Interviewer: The target is an Ig domain-containing protein from Enterobacterales.

Target sequence: MPEQKMEITDEQFANFTGTMFNTSFTKSVSDAPMTEYRQNRLTACFKSKPYVDAAAVIHVQSVTVAPKTATVLVGDTVQLGGSIKPDDATDRSYHWVTEDSGIATVDVSGLVTGIAEGSVKIRLVANDGSVSGEAAITVNNPETVQV

Starting minibinder: NHVSMRYDPKRGHLYVKGPGDSVANFVKDIKALDFSKFPKEMREAIEMMLLFLEPVGDDLDLITMDHGGYRVIALANKEKNTLTMNVLKLN

A model of the two together, with the target as the first chain:
Amino acid sequence: MPEQKMEITDEQFANFTGTMFNTSFTKSVSDAPMTEYRQNRLTACFKSKPYVDAAAVIHVQSVTVAPKTATVLVGDTVQLGGSIKPDDATDRSYHWVTEDSGIATVDVSGLVTGIAEGSVKIRLVANDGSVSGEAAITVNNPETVQV
Amino acid sequence: NHVSMRYDPKRGHLYVKGPGDSVANFVKDIKALDFSKFPKEMREAIEMMLLFLEPVGDDLDLITMDHGGYRVIALANKEKNTLTMNVLKLN
């Protein structure tokens, strides 16, 4: 059990402000994260749950993909990379999306494979709020390359 | 009834002391005391502390609770084998 703030949810003990189990509480919420030992003592005596402070969530603000443009031949690959800001965003997880897999595919690492001649956007999408960045990929047949 | 009670009317401080053998007996003995002469908010704070003491039981070490303008402190002294409850008016 992780160290975490705890909330006493027992209705008859609502709004507890004081100290118990060497832990201070304000309006039934522990003032600091509690050790596993102290959480167990609390839960043995009172209905309680982990307290999640929604105001502490740091949302993703932007996603950047690099390179922003690339050209690849059919059957060849190009590696994309990306970054998420701010660096301390709470959920920094993401996934890659191709807008047309018939033109180019992308794997979980951002490796793009050219499939057929055309142009397509590849996006890096943050799972928090679906903020994204993109790259424009042009796929050429080898015979279309000019000397 | 094995608890003693002392009240300082100048400060509004109440002190209750009893044997440390059983928190359940301490609570029972306090419930048998007459609090009708004290302010309503003070009686409510005492009742709230007694409610907290019941599930904690003999695991009691120290509970401090602010309720209704009063601070209630319940303490187990294992060295002296005593239980105490202090009720202090907050300014």

All structures and changes in binding here are predictions, not measurements.

What does V56W+I63T do to the binder?

Designer: It is predicted to destabilize the complex severely, leaving no reliable pose. V56, in helix 2, rests against target F46, and I63, in strand 3, against target M20. Tryptophan may crowd the first contact while threonine weakens the second, but their effects can't be separated.

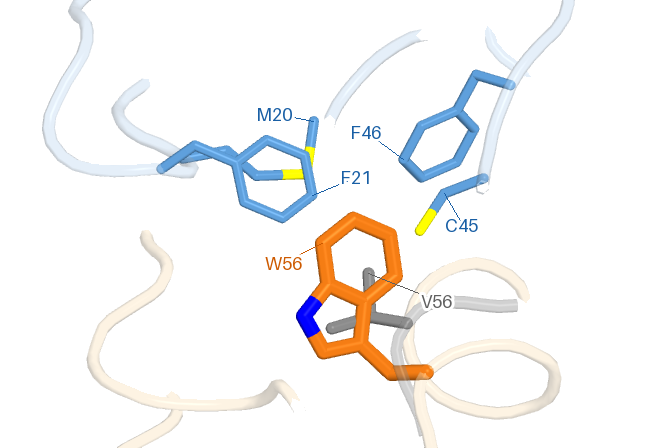
V56W overlaid on the baseline pose, with the old side chain gray, the new one orange and target M20, F21, C45 and F46 blue. The close-ups each come from a single predicted structure, whose polar contacts are dashed; the description keeps to bonds found in a majority of the models.

Interviewer: What about F52Y, also in helix 2?

Designer: Predicted affinity falls. F52 nestles among target F13, F16, M20 and F46. Tyrosine hydrogen-bonds to the backbone of F13 and F16, but loses M20, and the pose shifts. Accommodating the hydroxyl seems to cost more in hydrophobic fit than it returns.

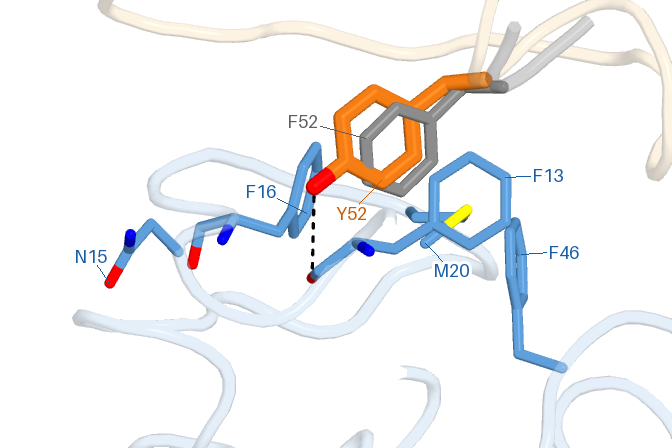
F52Y beside target F13, N15, F16, M20 and F46.

Interviewer: And M48K, in the same helix?

Designer: This is predicted to destabilize the complex. Methionine only grazes target Q12, and lysine brushes Q12, F13 and A14. Such faint contacts don't explain the loss.

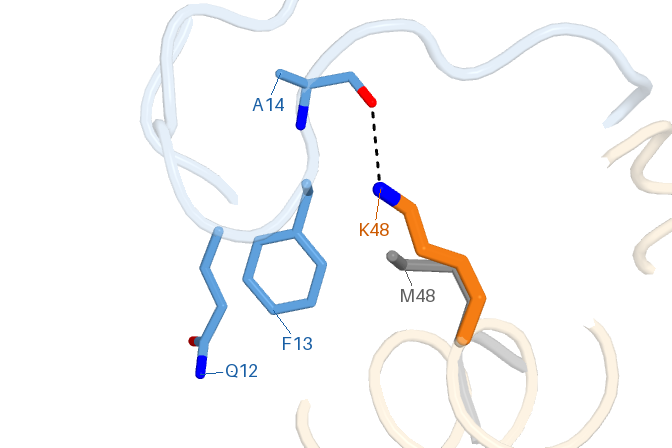
M48K near target Q12, F13 and A14.

Interviewer: How does F52I+I63A fare?

Designer: Predicted affinity falls steeply, and the binder has no dependable placement. Both residues normally touch target M20, and F52 also meets three target phenylalanines. The replacements are hydrophobic but smaller, so together they probably leave this patch underfilled.

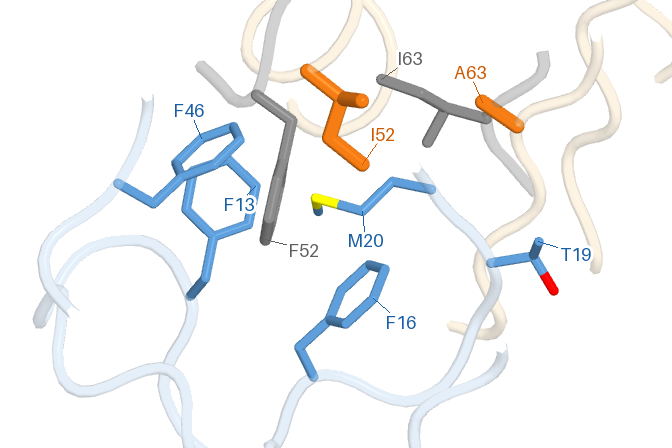
F52I+I63A with target F13, F16, T19, M20 and F46.

Interviewer: What happens with L51A+D61A?

Designer: Predicted affinity is about the same, so the baseline stays. Alanine at 51, in helix 2, still reaches target F13, as leucine does. Loop residue D61 only skims target N22, and alanine there makes no steady contact. Apparently little is given up.

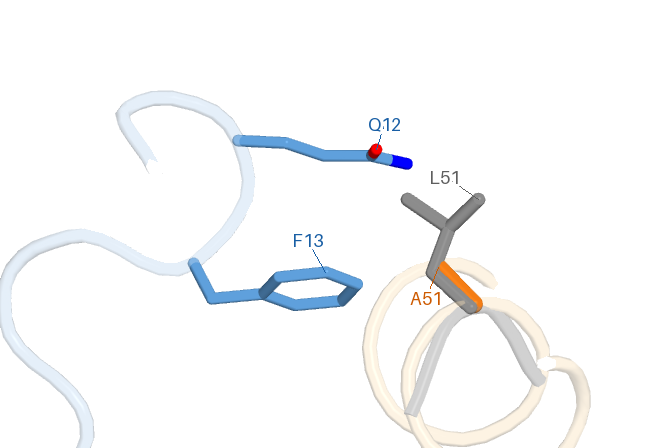
L51A beside target Q12 and F13.

Interviewer: And L62K+D66E, both in strand 3?

Designer: The pair is predicted to stabilize the complex and becomes the baseline. Lysine, like leucine, hardly meets target T19, M20 and F21, while E66 keeps the backbone hydrogen bond to target T17. Binder T64 gains a hydrogen bond to target T19, which may help, though neither change can be credited alone.

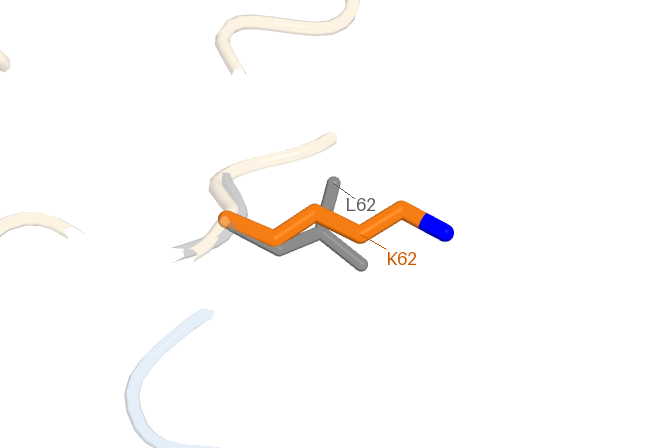
L62K, with no target residue near enough to draw.

Interviewer: What does M48Q+E66D do on that baseline?

Designer: Predicted affinity holds roughly steady, and neither change is kept. Position 48 still grazes target Q12. Position 66 bonds to target T17 through its backbone, which either acidic residue can offer.

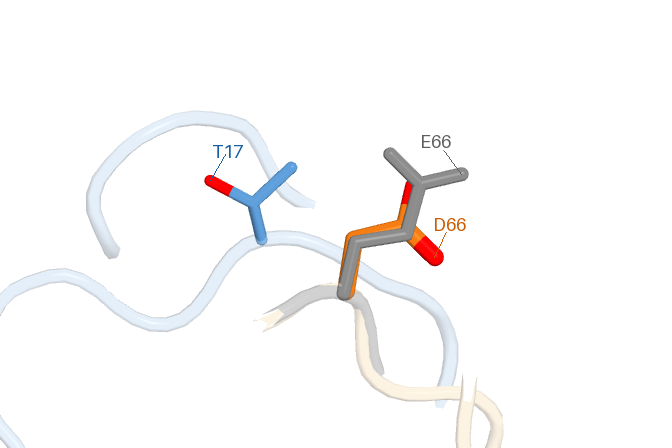
E66D beside target T17.

Interviewer: How about F52D+T64S?

Designer: A large drop in affinity is predicted, with no credible pose. Aspartate replaces the ring in the target's hydrophobic cluster with a charge that is costly to bury. Serine could in principle keep T64's hydrogen bonds to target T19, so I suspect F52D more.

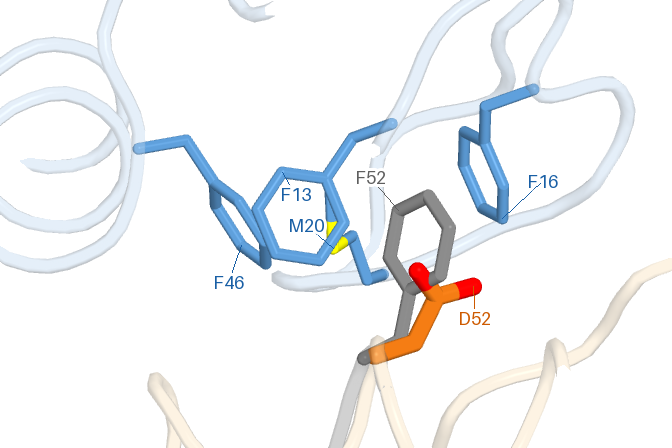
F52D overlaid on the baseline pose, with target F13, F16, M20 and F46.

Interviewer: And F52E+P55A?

Designer: These are predicted to destabilize the complex greatly, and no pose is trustworthy. Glutamate again brings charge to the F52 site. Alanine trims P55, which lies in helix 2 against target F13, C45 and F46. This design alone can't apportion the loss.

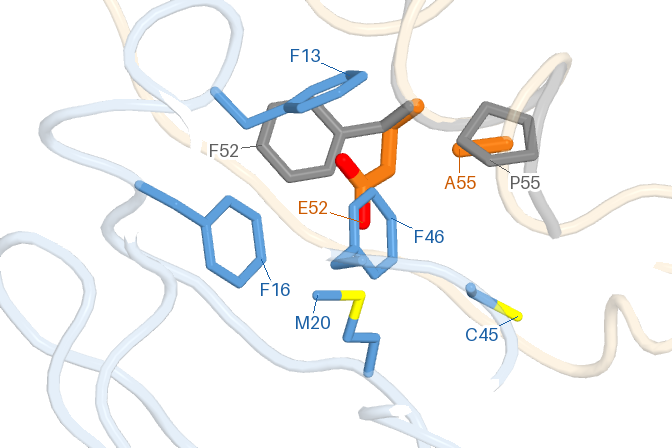
F52E+P55A overlaid on the baseline pose, with target F13, F16, M20, C45 and F46.

Interviewer: What comes of P55K+T64P?

Designer: Predicted affinity plunges, with no convincing placement. Lysine brings a long, charged side chain to P55's nonpolar contacts. Proline lacks a backbone NH, so it could disrupt the strand pairing between binder T64 and target T19. Either might be responsible.

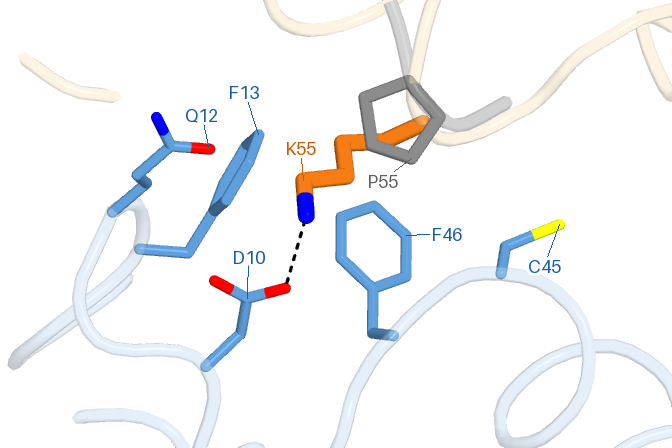
P55K with target D10, Q12, F13, C45 and F46.

Interviewer: What does M48Q do by itself?

Designer: Alone, it is predicted to destabilize the complex. The light touch on target Q12 persists, so contacts offer no explanation. Since M48Q+E66D comes out level, E66D may compensate there.

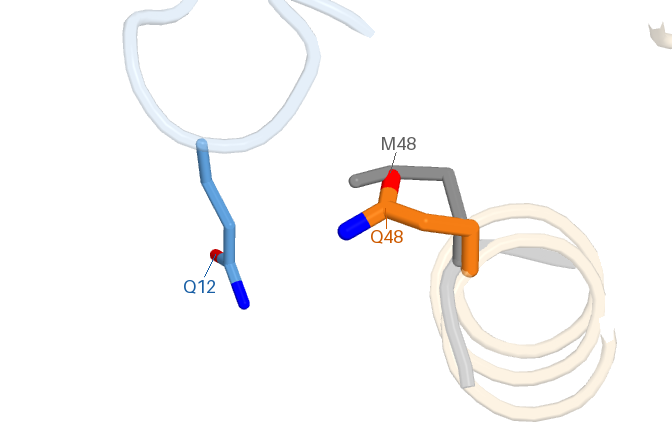
M48Q near target Q12.

Interviewer: And reversing a charge with K62E?

Designer: Predicted affinity hardly moves, and the baseline stands. Position 62 remains at the fringe of target T19, M20 and F21. Binder D61 gains a salt bridge to target R41, but P55 loses target C45 and T64 loses a hydrogen bond to target T19. These may cancel out.

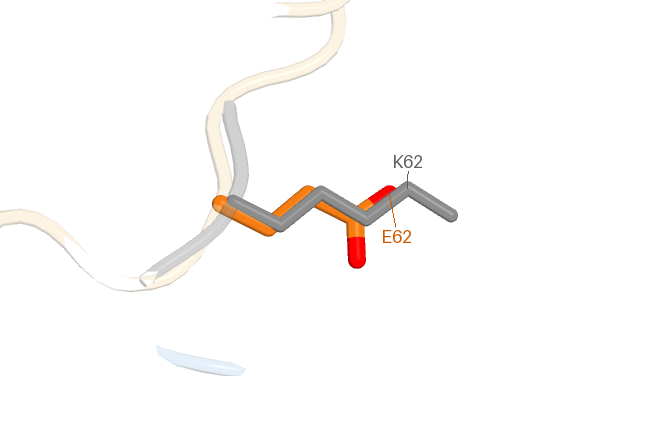
K62E, with no target residue within drawing range.

Interviewer: What about M65F, in strand 3?

Designer: Predicted affinity falls sharply. Phenylalanine still contacts target F16, as methionine does, but the neighbors suffer. Binder I63 loses F16, T64 loses a hydrogen bond to target T19, and E66 loses its backbone bond to target T17. The rigid ring probably pries the paired strands apart.

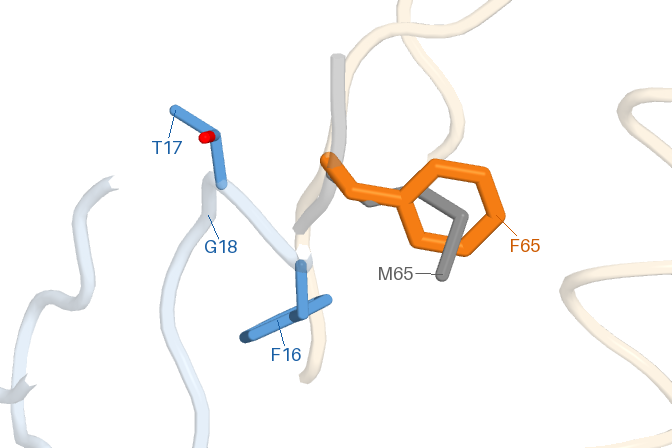
M65F beside target F16, T17 and G18.

Interviewer: And F52K+M65Q?

Designer: That combination is predicted to destabilize the complex badly, leaving the pose unresolved. Both original side chains lean on target F16. A charge and a polar amide would probably cover that ring poorly.

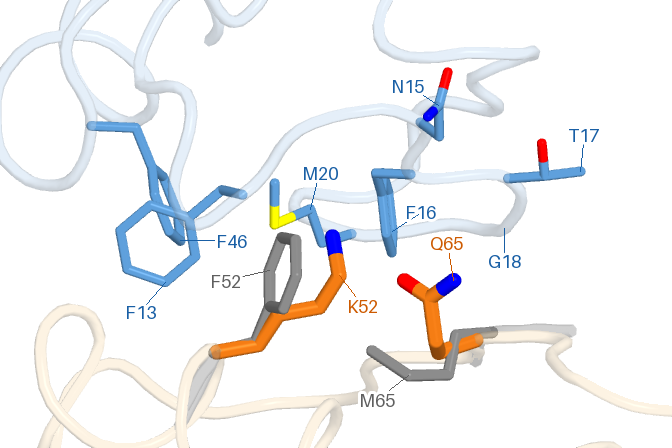
F52K+M65Q overlaid on the baseline pose, with target F13, N15, F16, T17, G18, M20 and F46.

Interviewer: How does P55A fare alone?

Designer: Predicted affinity rises, making this the new baseline. Alanine keeps target F13 and F46 but gives up C45. Binder L51 picks up packing against target F13, while I63 loses target F16. Removing proline may let helix 2 settle more comfortably. This also points to F52E as the problem in F52E+P55A.

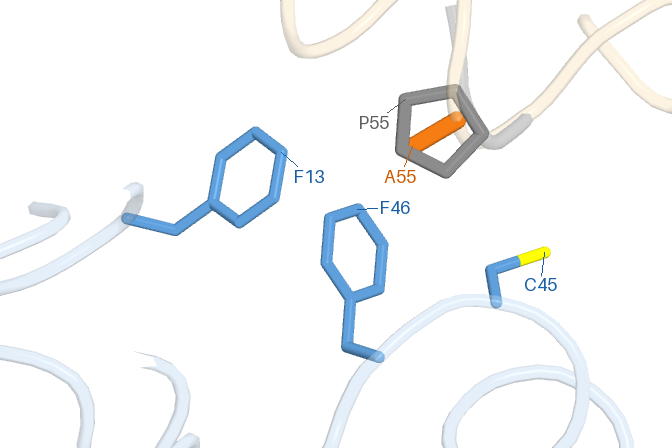
P55A beside target F13, C45 and F46.

Interviewer: What happens with L51W+F52R?

Designer: Predicted affinity collapses, and no reliable pose emerges. L51 now rests on target Q12 and F13, where tryptophan may be too bulky. Arginine puts a charge into the hydrophobic cluster around binder F52. Either could spoil the fit.

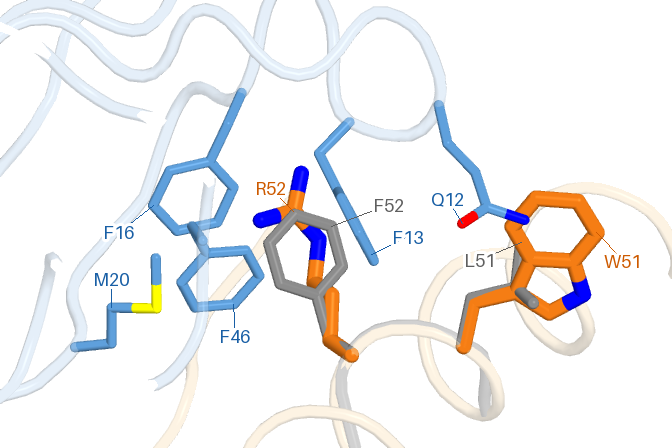
L51W+F52R overlaid on the baseline pose, with target Q12, F13, F16, M20 and F46.

Interviewer: And F52K+T64P?

Designer: Together they are predicted to destabilize the complex heavily, again without a dependable pose. Lysine removes the ring that meets target F13, F16, M20 and F46, and proline likely breaks the backbone pairing with target T19.

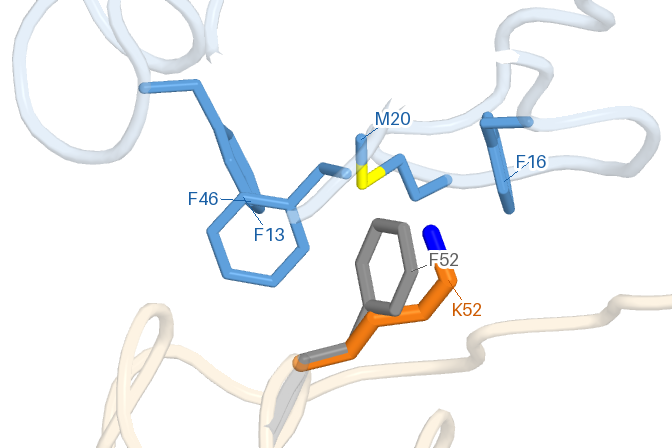
F52K overlaid on the baseline pose, with target F13, F16, M20 and F46.

Interviewer: What does K62E+E66D do?

Designer: It is predicted to stabilize the complex, and both changes are kept. E62 stays peripheral, and D66 retains the backbone bond to target T17. Binder D61 gains a salt bridge to target R41 and I63 regains target F16, although T64 loses a hydrogen bond to target T19. K62E alone makes little difference on the earlier baseline, so the gain may depend on D66 or A55.

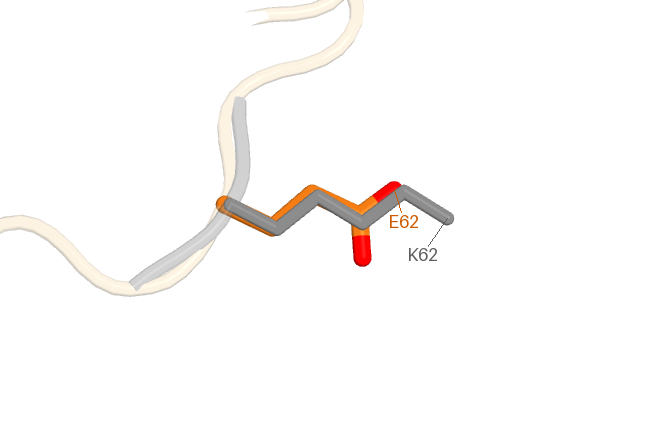
K62E, with no target residue close enough to appear.

Interviewer: Which design is best overall?

Designer: That one. It differs from the start only by P55A+L62E, yet its predicted affinity is far higher, and its interface is confidently modelled.

Its sequence is: NHVSMRYDPKRGHLYVKGPGDSVANFVKDIKALDFSKFPKEMREAIEMMLLFLEAVGDDLDEITMDHGGYRVIALANKEKNTLTMNVLKLN

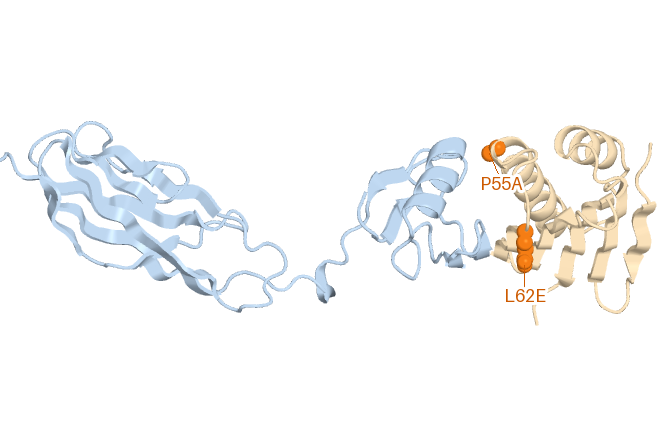
The whole final complex, with the target pale blue, the binder pale orange and side chains that differ from the start as orange spheres.

Interviewer: So what does this target want from a binder?

Designer: The predictions favor hydrophobic cover for target F13, F16, M20 and F46, centered on binder F52. Around it sit L51, a small alanine at 55, V56, I63 and a flexible methionine at 65. They also favor a strand whose backbone pairs with target T19 and T17 through binder T64 and D66. At the edge, acidic D59 and D61 meet target R41, and glutamate suits the peripheral position 62.

They disfavor tyrosine at binder position 52, phenylalanine at 65, and lysine or glutamine at 48. Charge at 52, proline at 64, and shrinking 52 and 63 together also look worth avoiding, though that evidence comes only from paired changes.